# Designing a minibinder for a Paludibacterium thioredoxin

The target is a thiol-disulfide isomerase/thioredoxin from Paludibacterium.

Target sequence: MPHPQRLSPARLLACSLALLANFALAGPLDQAAFTDLAGRQVHLTDLRGKTVLVNFWGTWCGPCRKEMPMLNAMRQKWRGRNVEVVGIALDEKKPVQQFIQQQKINYPIWLGDENTTDLLPQLGNPAISVPFTLLIDKNGAILQRWVGEVSEASLKKALSSPAK

Starting binder: MFEFMEEIIEFFEKNDDNSEEVKELIEEFLKKFRKDFRQILRYVRIIRKSNLDDDEVEERIENAFYIFQFRMRLRFRRLKRRIRRRRR

This is the structural model for those sequences.
Amino acid sequence: MPHPQRLSPARLLACSLALLANFALAGPLDQAAFTDLAGRQVHLTDLRGKTVLVNFWGTWCGPCRKEMPMLNAMRQKWRGRNVEVVGIALDEKKPVQQFIQQQKINYPIWLGDENTTDLLPQLGNPAISVPFTLLIDKNGAILQRWVGEVSEASLKKALSSPAK
Amino acid sequence: MFEFMEEIIEFFEKNDDNSEEVKELIEEFLKKFRKDFRQILRYVRIIRKSNLDDDEVEERIENAFYIFQFRMRLRFRRLKRRIRRRRR
């Protein structure tokens, strides 16, 4: 009695969408909304297809400020390798703009909000500390996490590994 | 931190809207404030028992208070907006 056509196209589509929603149900990070410096809502899913370093920081954070020029230089070195860097600031727009202008940070900087700080424990940062850096593959999977400052050597090793 | 605390106190001293809706909004804000502050105090106790040197401990504690202030500033702005939207 069972035949594939009795699972109607609508039911097959619904089941497929439910399965895709579970696989493509973006984890908390993909569902998170941020604001760019022009005031537009942005998401990390906008960068799907690229390997992304996501760096959570604030202008008040000494170690964050110390590492950001290195992150900027590494992005430049890896520009032909489909790698992006995004800084997500837990901070006010104005001091963020002043810092990135002074330090000539060229990678995208987005602003977080209260939901961003609620997100960090779910990403393996229960202390909600910065700097906090994630390596995300082109499909959105988290490959590696750094709580605290990240070294150039550690980044080179992680970015040189074949992404699967 | 002192400046932000003064801003909160000043806002509440000037608030003469005693509606139940405003009281609920204020209570919601204060509940989250106490929860986050208790979490900071627990973190401070943990980090002080760590093997980190004193400068690292102080930096991590300071950063935790900056994040707390960031969260509270966002919540406080939302509280003020929600109170101002209530018309009577």
């Amino acid at each position: 009695m069972p035949h594939p056509q009795r699972l109607s196209p609508a039911r097959l589509l619904a089941c497929s969408l439910a399965l895709l929603a579970n696989f493509a149900l973006a984890g908390p990070l993909d569902q998170a909304a941020f604001t760019d410096l022009a005031g537009r809502q942005v998401h990390l899913t906008d960068l799907r297809g690229k390997t992304v370093l996501v760096n959570f920081w604030g202008t008040w954070c000494g170690p964050c400020r110390k590492e950001m020029p290195m992150l900027n230089a590494m992005r430049q070195k890896w520009r032909g390798r489909n790698v992006e860097v995004v800084g997500i600031a837990l901070d006010e727009k104005k001091p963020v703009q002043q810092f990135i202008q002074q330090q000539k940070i060229n990678y995208p900087i987005w602003l977080g909000d209260e939901n961003t700080t609620d997100l960090l424990p779910q990403l393996g940062n229960p202390a909600i500390s910065v700097p906090f850096t994630l390596l995300i593959d082109k499909n959105g999977a988290i490959l590696q996490r750094w709580v605290g400052e990240v070294s150039e050597a550690s980044l080179k090793k992680a970015l040189s590994s074949p992404a699967k | 931190m002192f400046e932000f605390m003064e801003e909160i106190i000043e806002f509440f001293e000037k608030n003469d809207d005693n509606s139940e809706e405003v009281k609920e909004l204020i209570e919601e804000f204060l509940k989250k404030f106490r929860k986050d502050f208790r979490q900071i105090l627990r973190y401070v106790r943990i980090i002080r028992k760590s093997n980190l040197d004193d400068d690292e401990v102080e930096e991590r504690i300071e950063n935790a208070f900056y994040i707390f202030q960031f969260r509270m500033r966002l919540r406080f702005r939302r509280l003020k907006r929600r109170i101002r939207r209530r018309r009577r």

Nothing here was measured: all structures and effects on binding are computed predictions.

## 1. I to R at position 67

Problem: Does I to R at binder position 67 loosen the predicted hold on the target?

Solution: Yes, drastically, so the starting design remains the incumbent. In the binder's third helix, I67 rests against the target's W60 and I128. With arginine, no reliable pose emerges, probably because this hydrophobic patch accommodates a charge poorly.

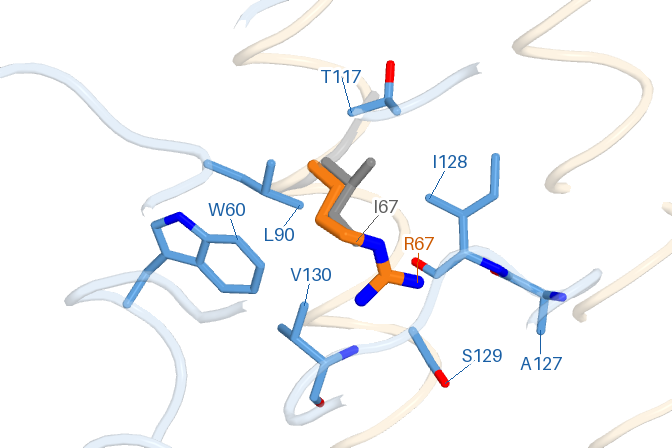
I to R at position 67, overlaid on the starting pose near W60 and I128, with the old side chain gray, the new one orange and target residues blue. Dashes in these pictures mark polar contacts in a single prediction; a bond that most other predictions lack is treated as absent in the text.

## 2. R to E at position 71

Problem: Does R to E at binder position 71 enhance, reduce or preserve predicted affinity?

Solution: It preserves it, and the incumbent stays. Glutamate keeps the hydrogen bond to the target's T117 but replaces a salt bridge to D118 with a like-charge approach. The binder's K32 pairs with D118 instead, perhaps compensating.

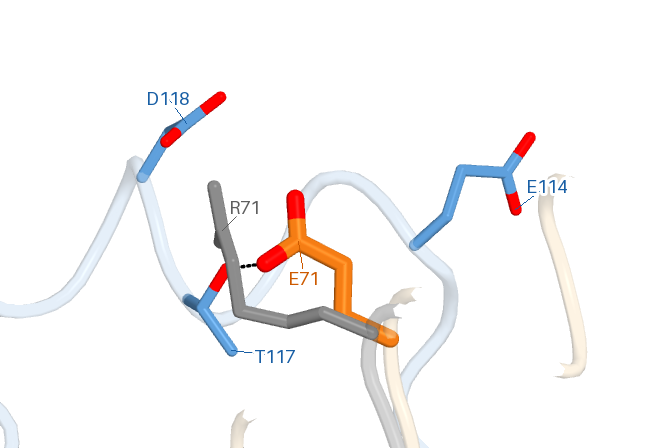
R to E at position 71, near target E114, T117 and D118.

## 3. A to R at position 64

Problem: Does A to R at binder position 64 help or hurt?

Solution: It helps predicted binding, and this variant becomes the incumbent. Alanine had no lasting contact, whereas arginine reaches from helix 3 to the target's loop residue I128. The binder's I67 also gains contact with target L90. The long side chain plausibly extends the interface.

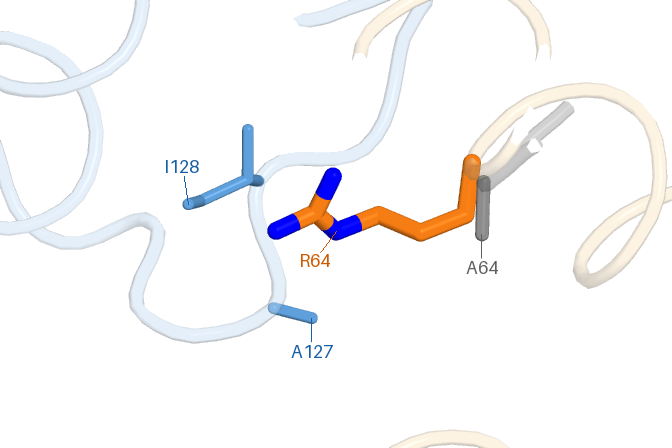
A to R at position 64, near target A127 and I128.

## 4. L to E at position 74

Problem: Would L to E at binder position 74 disrupt binding?

Solution: Yes, predicted binding weakens, and the mutation is dropped. Both side chains lie against the target's D113 and E114, but glutamate also brings a negative charge near its E92. Repulsion from this acidic patch is a likely cause. The binder's R64 also loses touch with target I128.

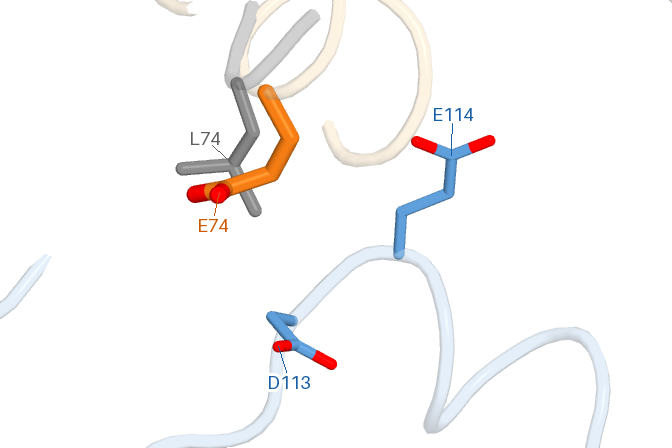
L to E at position 74, near target D113 and E114.

## 5. R to K at position 78

Problem: Does R to K at binder position 78 loosen the hold?

Solution: No, the modelled hold is about the same, so the incumbent stands. Lysine keeps the positive charge and the salt bridge from helix 3 to the target's E114.

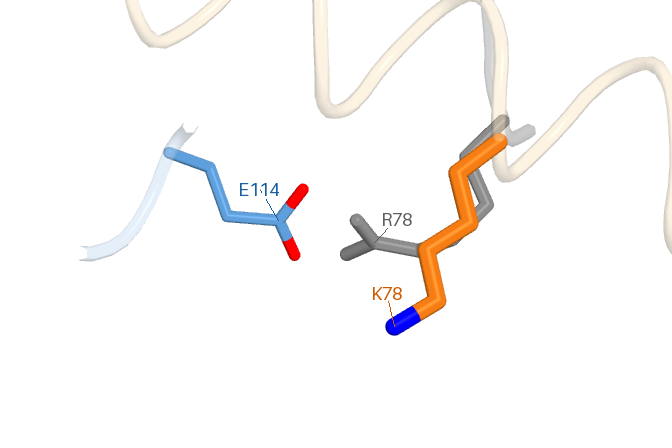
R to K at position 78, near target E114.

## 6. R to I at position 71

Problem: How would you categorise the effect of R to I at binder position 71?

Solution: It is predicted to be affinity-neutral and is not kept. Isoleucine gives up the salt bridge to the target's D118 and the hydrogen bond to its E114 backbone, leaning on E114 and T117 instead. Arginine's polar contacts appear dispensable here.

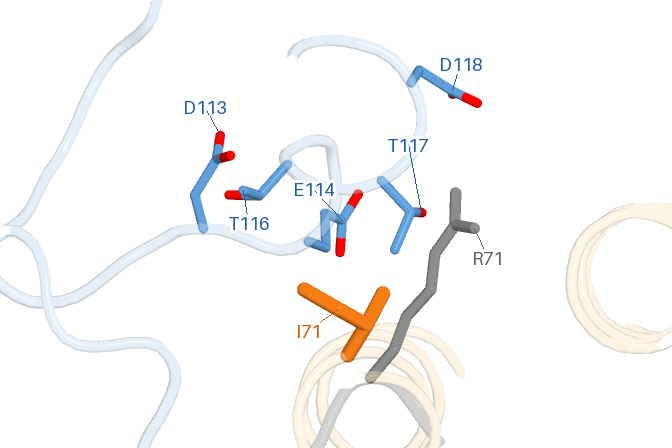
R to I at position 71, near target E114, T117 and D118.

## 7. R to Q at position 75

Problem: Does R to Q at binder position 75 help or hurt?

Solution: Neither, by prediction, and the incumbent stays. Glutamine lies against the target's E114 from helix 3 as arginine did, suggesting that this contact needs no charge.

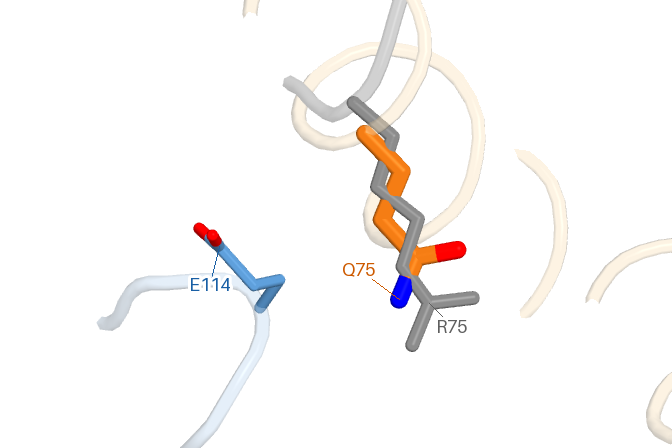
R to Q at position 75, near target E114.

## 8. Y to L at position 43

Problem: Would Y to L at binder position 43 disrupt binding?

Solution: Yes, computed binding suffers, so tyrosine stays. Either residue only grazes the target's A127 from helix 2, and the binder's R71 loses some contact with target E114. These small changes do not clearly explain the decline.

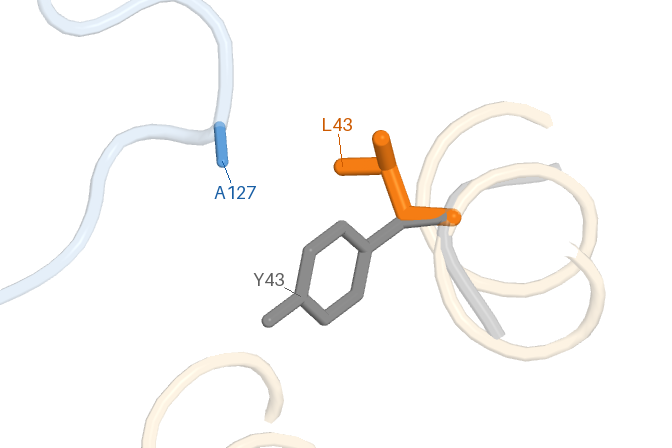
Y to L at position 43, near target A127.

## 9. R to S at position 78

Problem: Does R to S at binder position 78 loosen the hold?

Solution: No, the expected hold hardly changes, and the incumbent remains. Serine loses the salt bridge to the target's E114 and finds no replacement, so that pairing seems to contribute little.

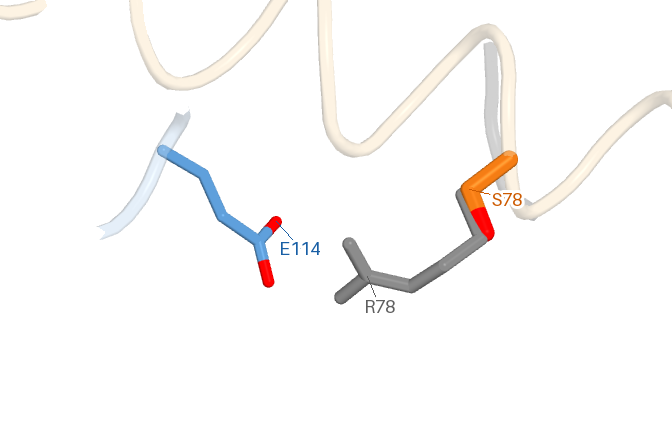
R to S at position 78, near target E114.

## 10. R to K at position 75

Problem: Which category fits R to K at binder position 75: enhancing, reducing or neutral?

Solution: Neutral for predicted affinity, so arginine stays. Lysine, also long and positive, makes the same contact with the target's E114.

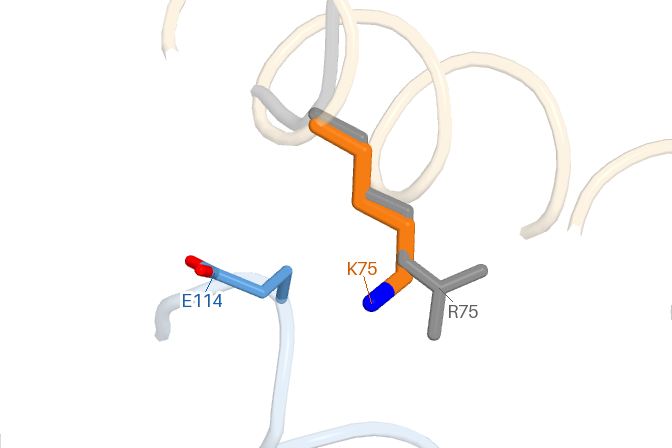
R to K at position 75, near target E114.

## 11. R to A at position 71

Problem: Does R to A at binder position 71 help or hurt?

Solution: It helps in the model, and this variant takes over as incumbent. Alanine sheds arginine's contacts with the target's E114 and D118 and sits against T117. The binder's K32 now bridges to D118, although its D36 also comes near that acid, and its R64 hydrogen-bonds to the target's A127 backbone. Since glutamate and isoleucine gave no gain, small size may be what lets the helix settle better.

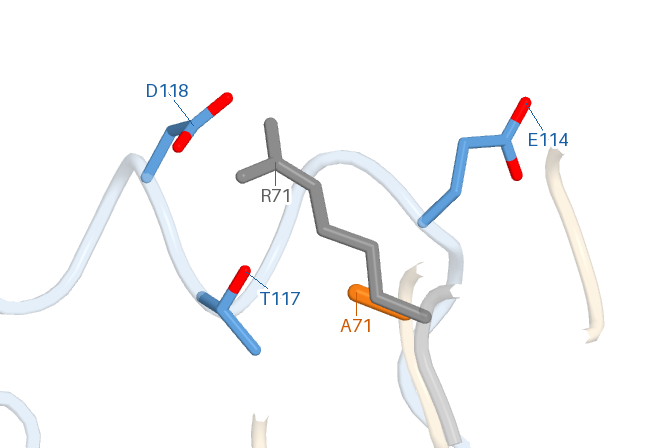
R to A at position 71, near target E114, T117 and D118.

## 12. L to M at position 74

Problem: Would L to M at binder position 74 disrupt binding?

Solution: No, modelled binding looks undisturbed, and leucine is retained. Methionine covers the target's D113 and E114 much as leucine does. Unlike glutamate, it adds no charge, which probably explains the tolerance.

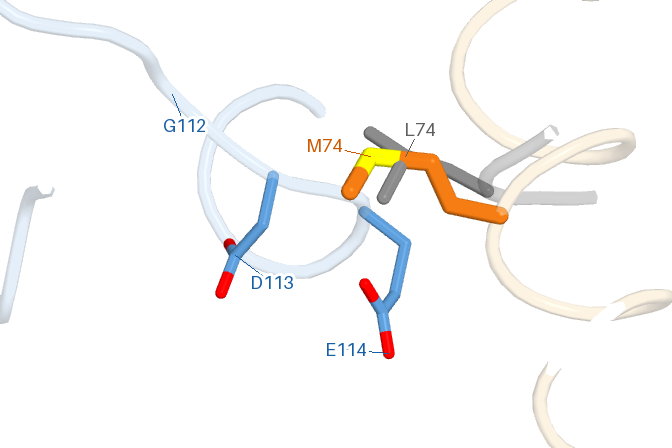
L to M at position 74, near target D113 and E114.

## 13. A to G at position 71

Problem: Does A to G at binder position 71 loosen the hold?

Solution: No, the predicted hold is similar, and alanine stays. Glycine loses the contact with the target's T117 and only brushes E114. This suggests that leaving room matters more than alanine's own contact.

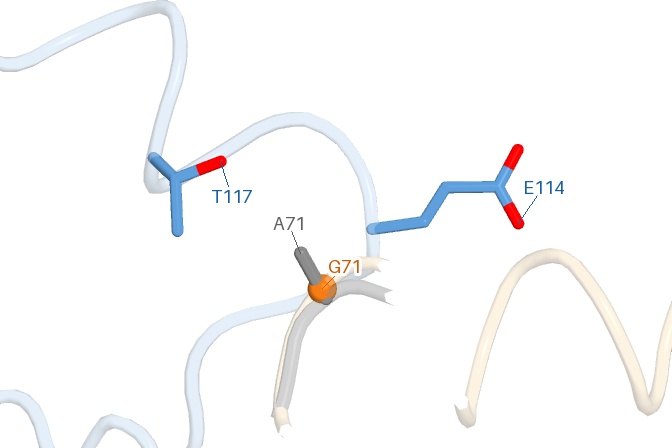
A to G at position 71, near target E114 and T117.

## 14. R to H at position 75

Problem: Is R to H at binder position 75 affinity-enhancing, affinity-reducing or affinity-neutral?

Solution: Affinity-neutral, as computed, and it is not adopted. In the incumbent, R75 hydrogen-bonds to the target's N115 and forms a salt bridge with D118. Histidine loses both at no evident cost, while still touching E114 and hydrogen-bonding to its backbone.

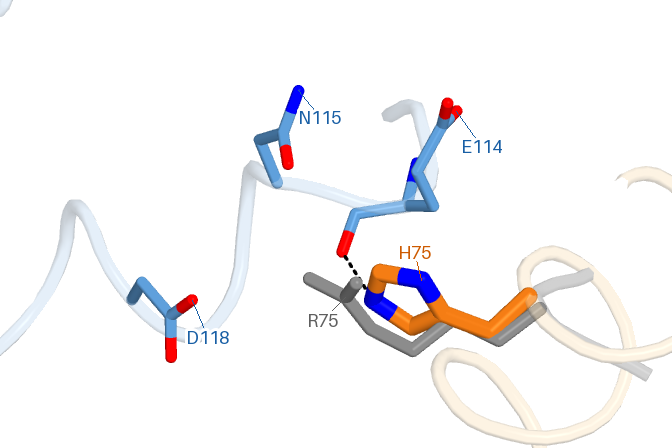
R to H at position 75, near target E114, N115 and D118.

## 15. E to Q at position 59

Problem: Does E to Q at binder position 59 help or hurt?

Solution: Neither, the prediction says, so the incumbent stands. This helix 3 residue loses its contact with the target's P63, and the binder's R64 loses a hydrogen bond to the target's I128 backbone. Neither appears essential.

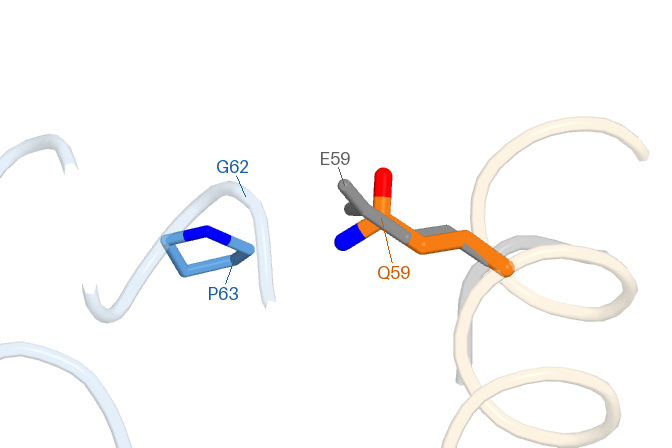
E to Q at position 59, near target G62 and P63.

## 16. K to P at position 32

Problem: Would K to P at binder position 32 disrupt binding?

Solution: Yes, binding is predicted to weaken, and lysine stays. The salt bridge to the target's D118 disappears, as does the hydrogen bond from binder R75 to target N115. Proline may also distort helix 2, so the loss cannot be assigned to charge alone.

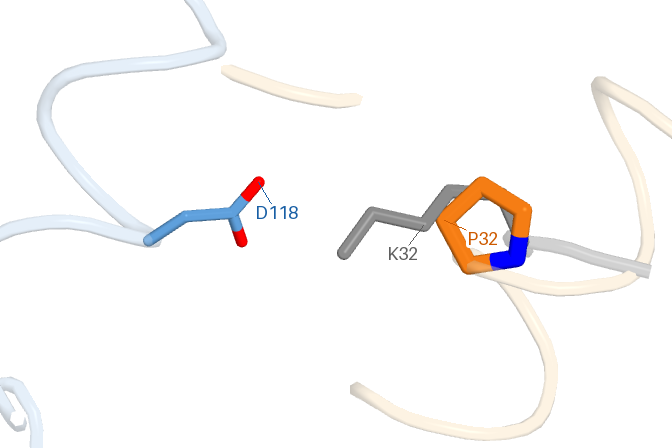
K to P at position 32, near target D118.

## 17. I to N at position 67

Problem: Does I to N at binder position 67 loosen the hold?

Solution: Yes, the modelled hold is far weaker, and the mutation is rejected. In the incumbent, I67 nestles among the target's W60, L90, T117, I128, S129 and V130. Asparagine retains only the W60 contact and forms a hydrogen bond to the I128 backbone. As with arginine, a polar group seems a poor substitute in this largely hydrophobic pocket.

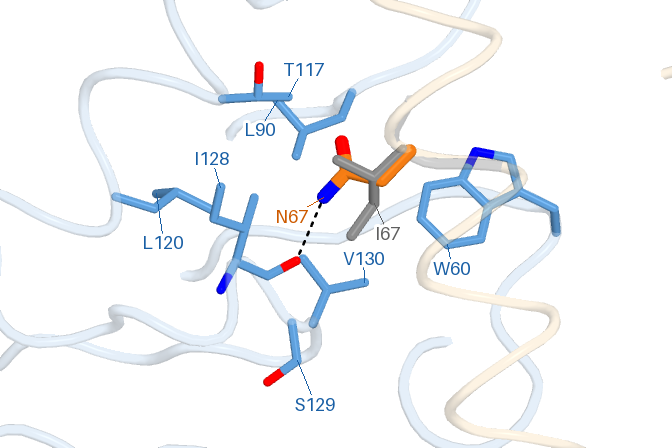
I to N at position 67, near target W60, L90, T117, I128 and V130.

## What this target wants

The best design carries A to R at position 64 and R to A at position 71. Its predicted binding is far better than the start's, with a confidently modelled interface.

Final binder: MFEFMEEIIEFFEKNDDNSEEVKELIEEFLKKFRKDFRQILRYVRIIRKSNLDDDEVEERIENRFYIFQFAMRLRFRRLKRRIRRRRR

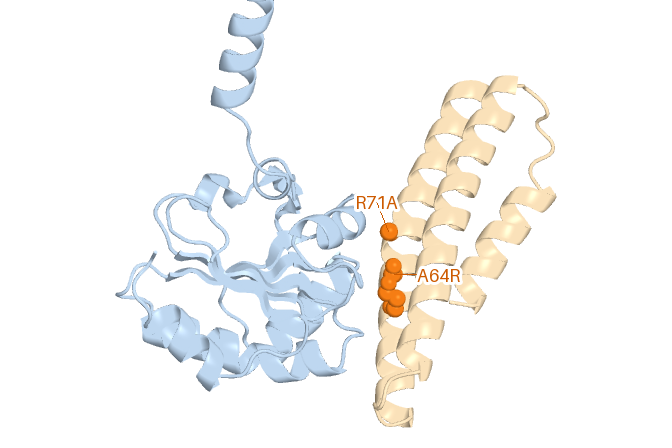
The final complex, with the target pale blue, the binder pale orange and side chains that differ from the start as orange spheres.

The predictions favor an interface built on binder helix 3, with hydrophobic I67 in the pocket formed by the target's W60, L90 and I128. Around it, binder N63 and Y66 meet target W60, F70 covers L90 and D113, and R77 pairs with E92, though these binder positions were never varied.

They also favor arginine at binder position 64 to reach the target's A127 and I128, a small residue at 71 near T117, and leucine or methionine at 74. In helix 2, Y43 and K32 are worth keeping. Positions 59, 75 and 78 tolerate the substitutions tried, even when salt bridges are lost.

Above all, the predictions argue against a polar or charged side chain at binder position 67. They also disfavor an acid at 74, leucine at 43 and proline at 32.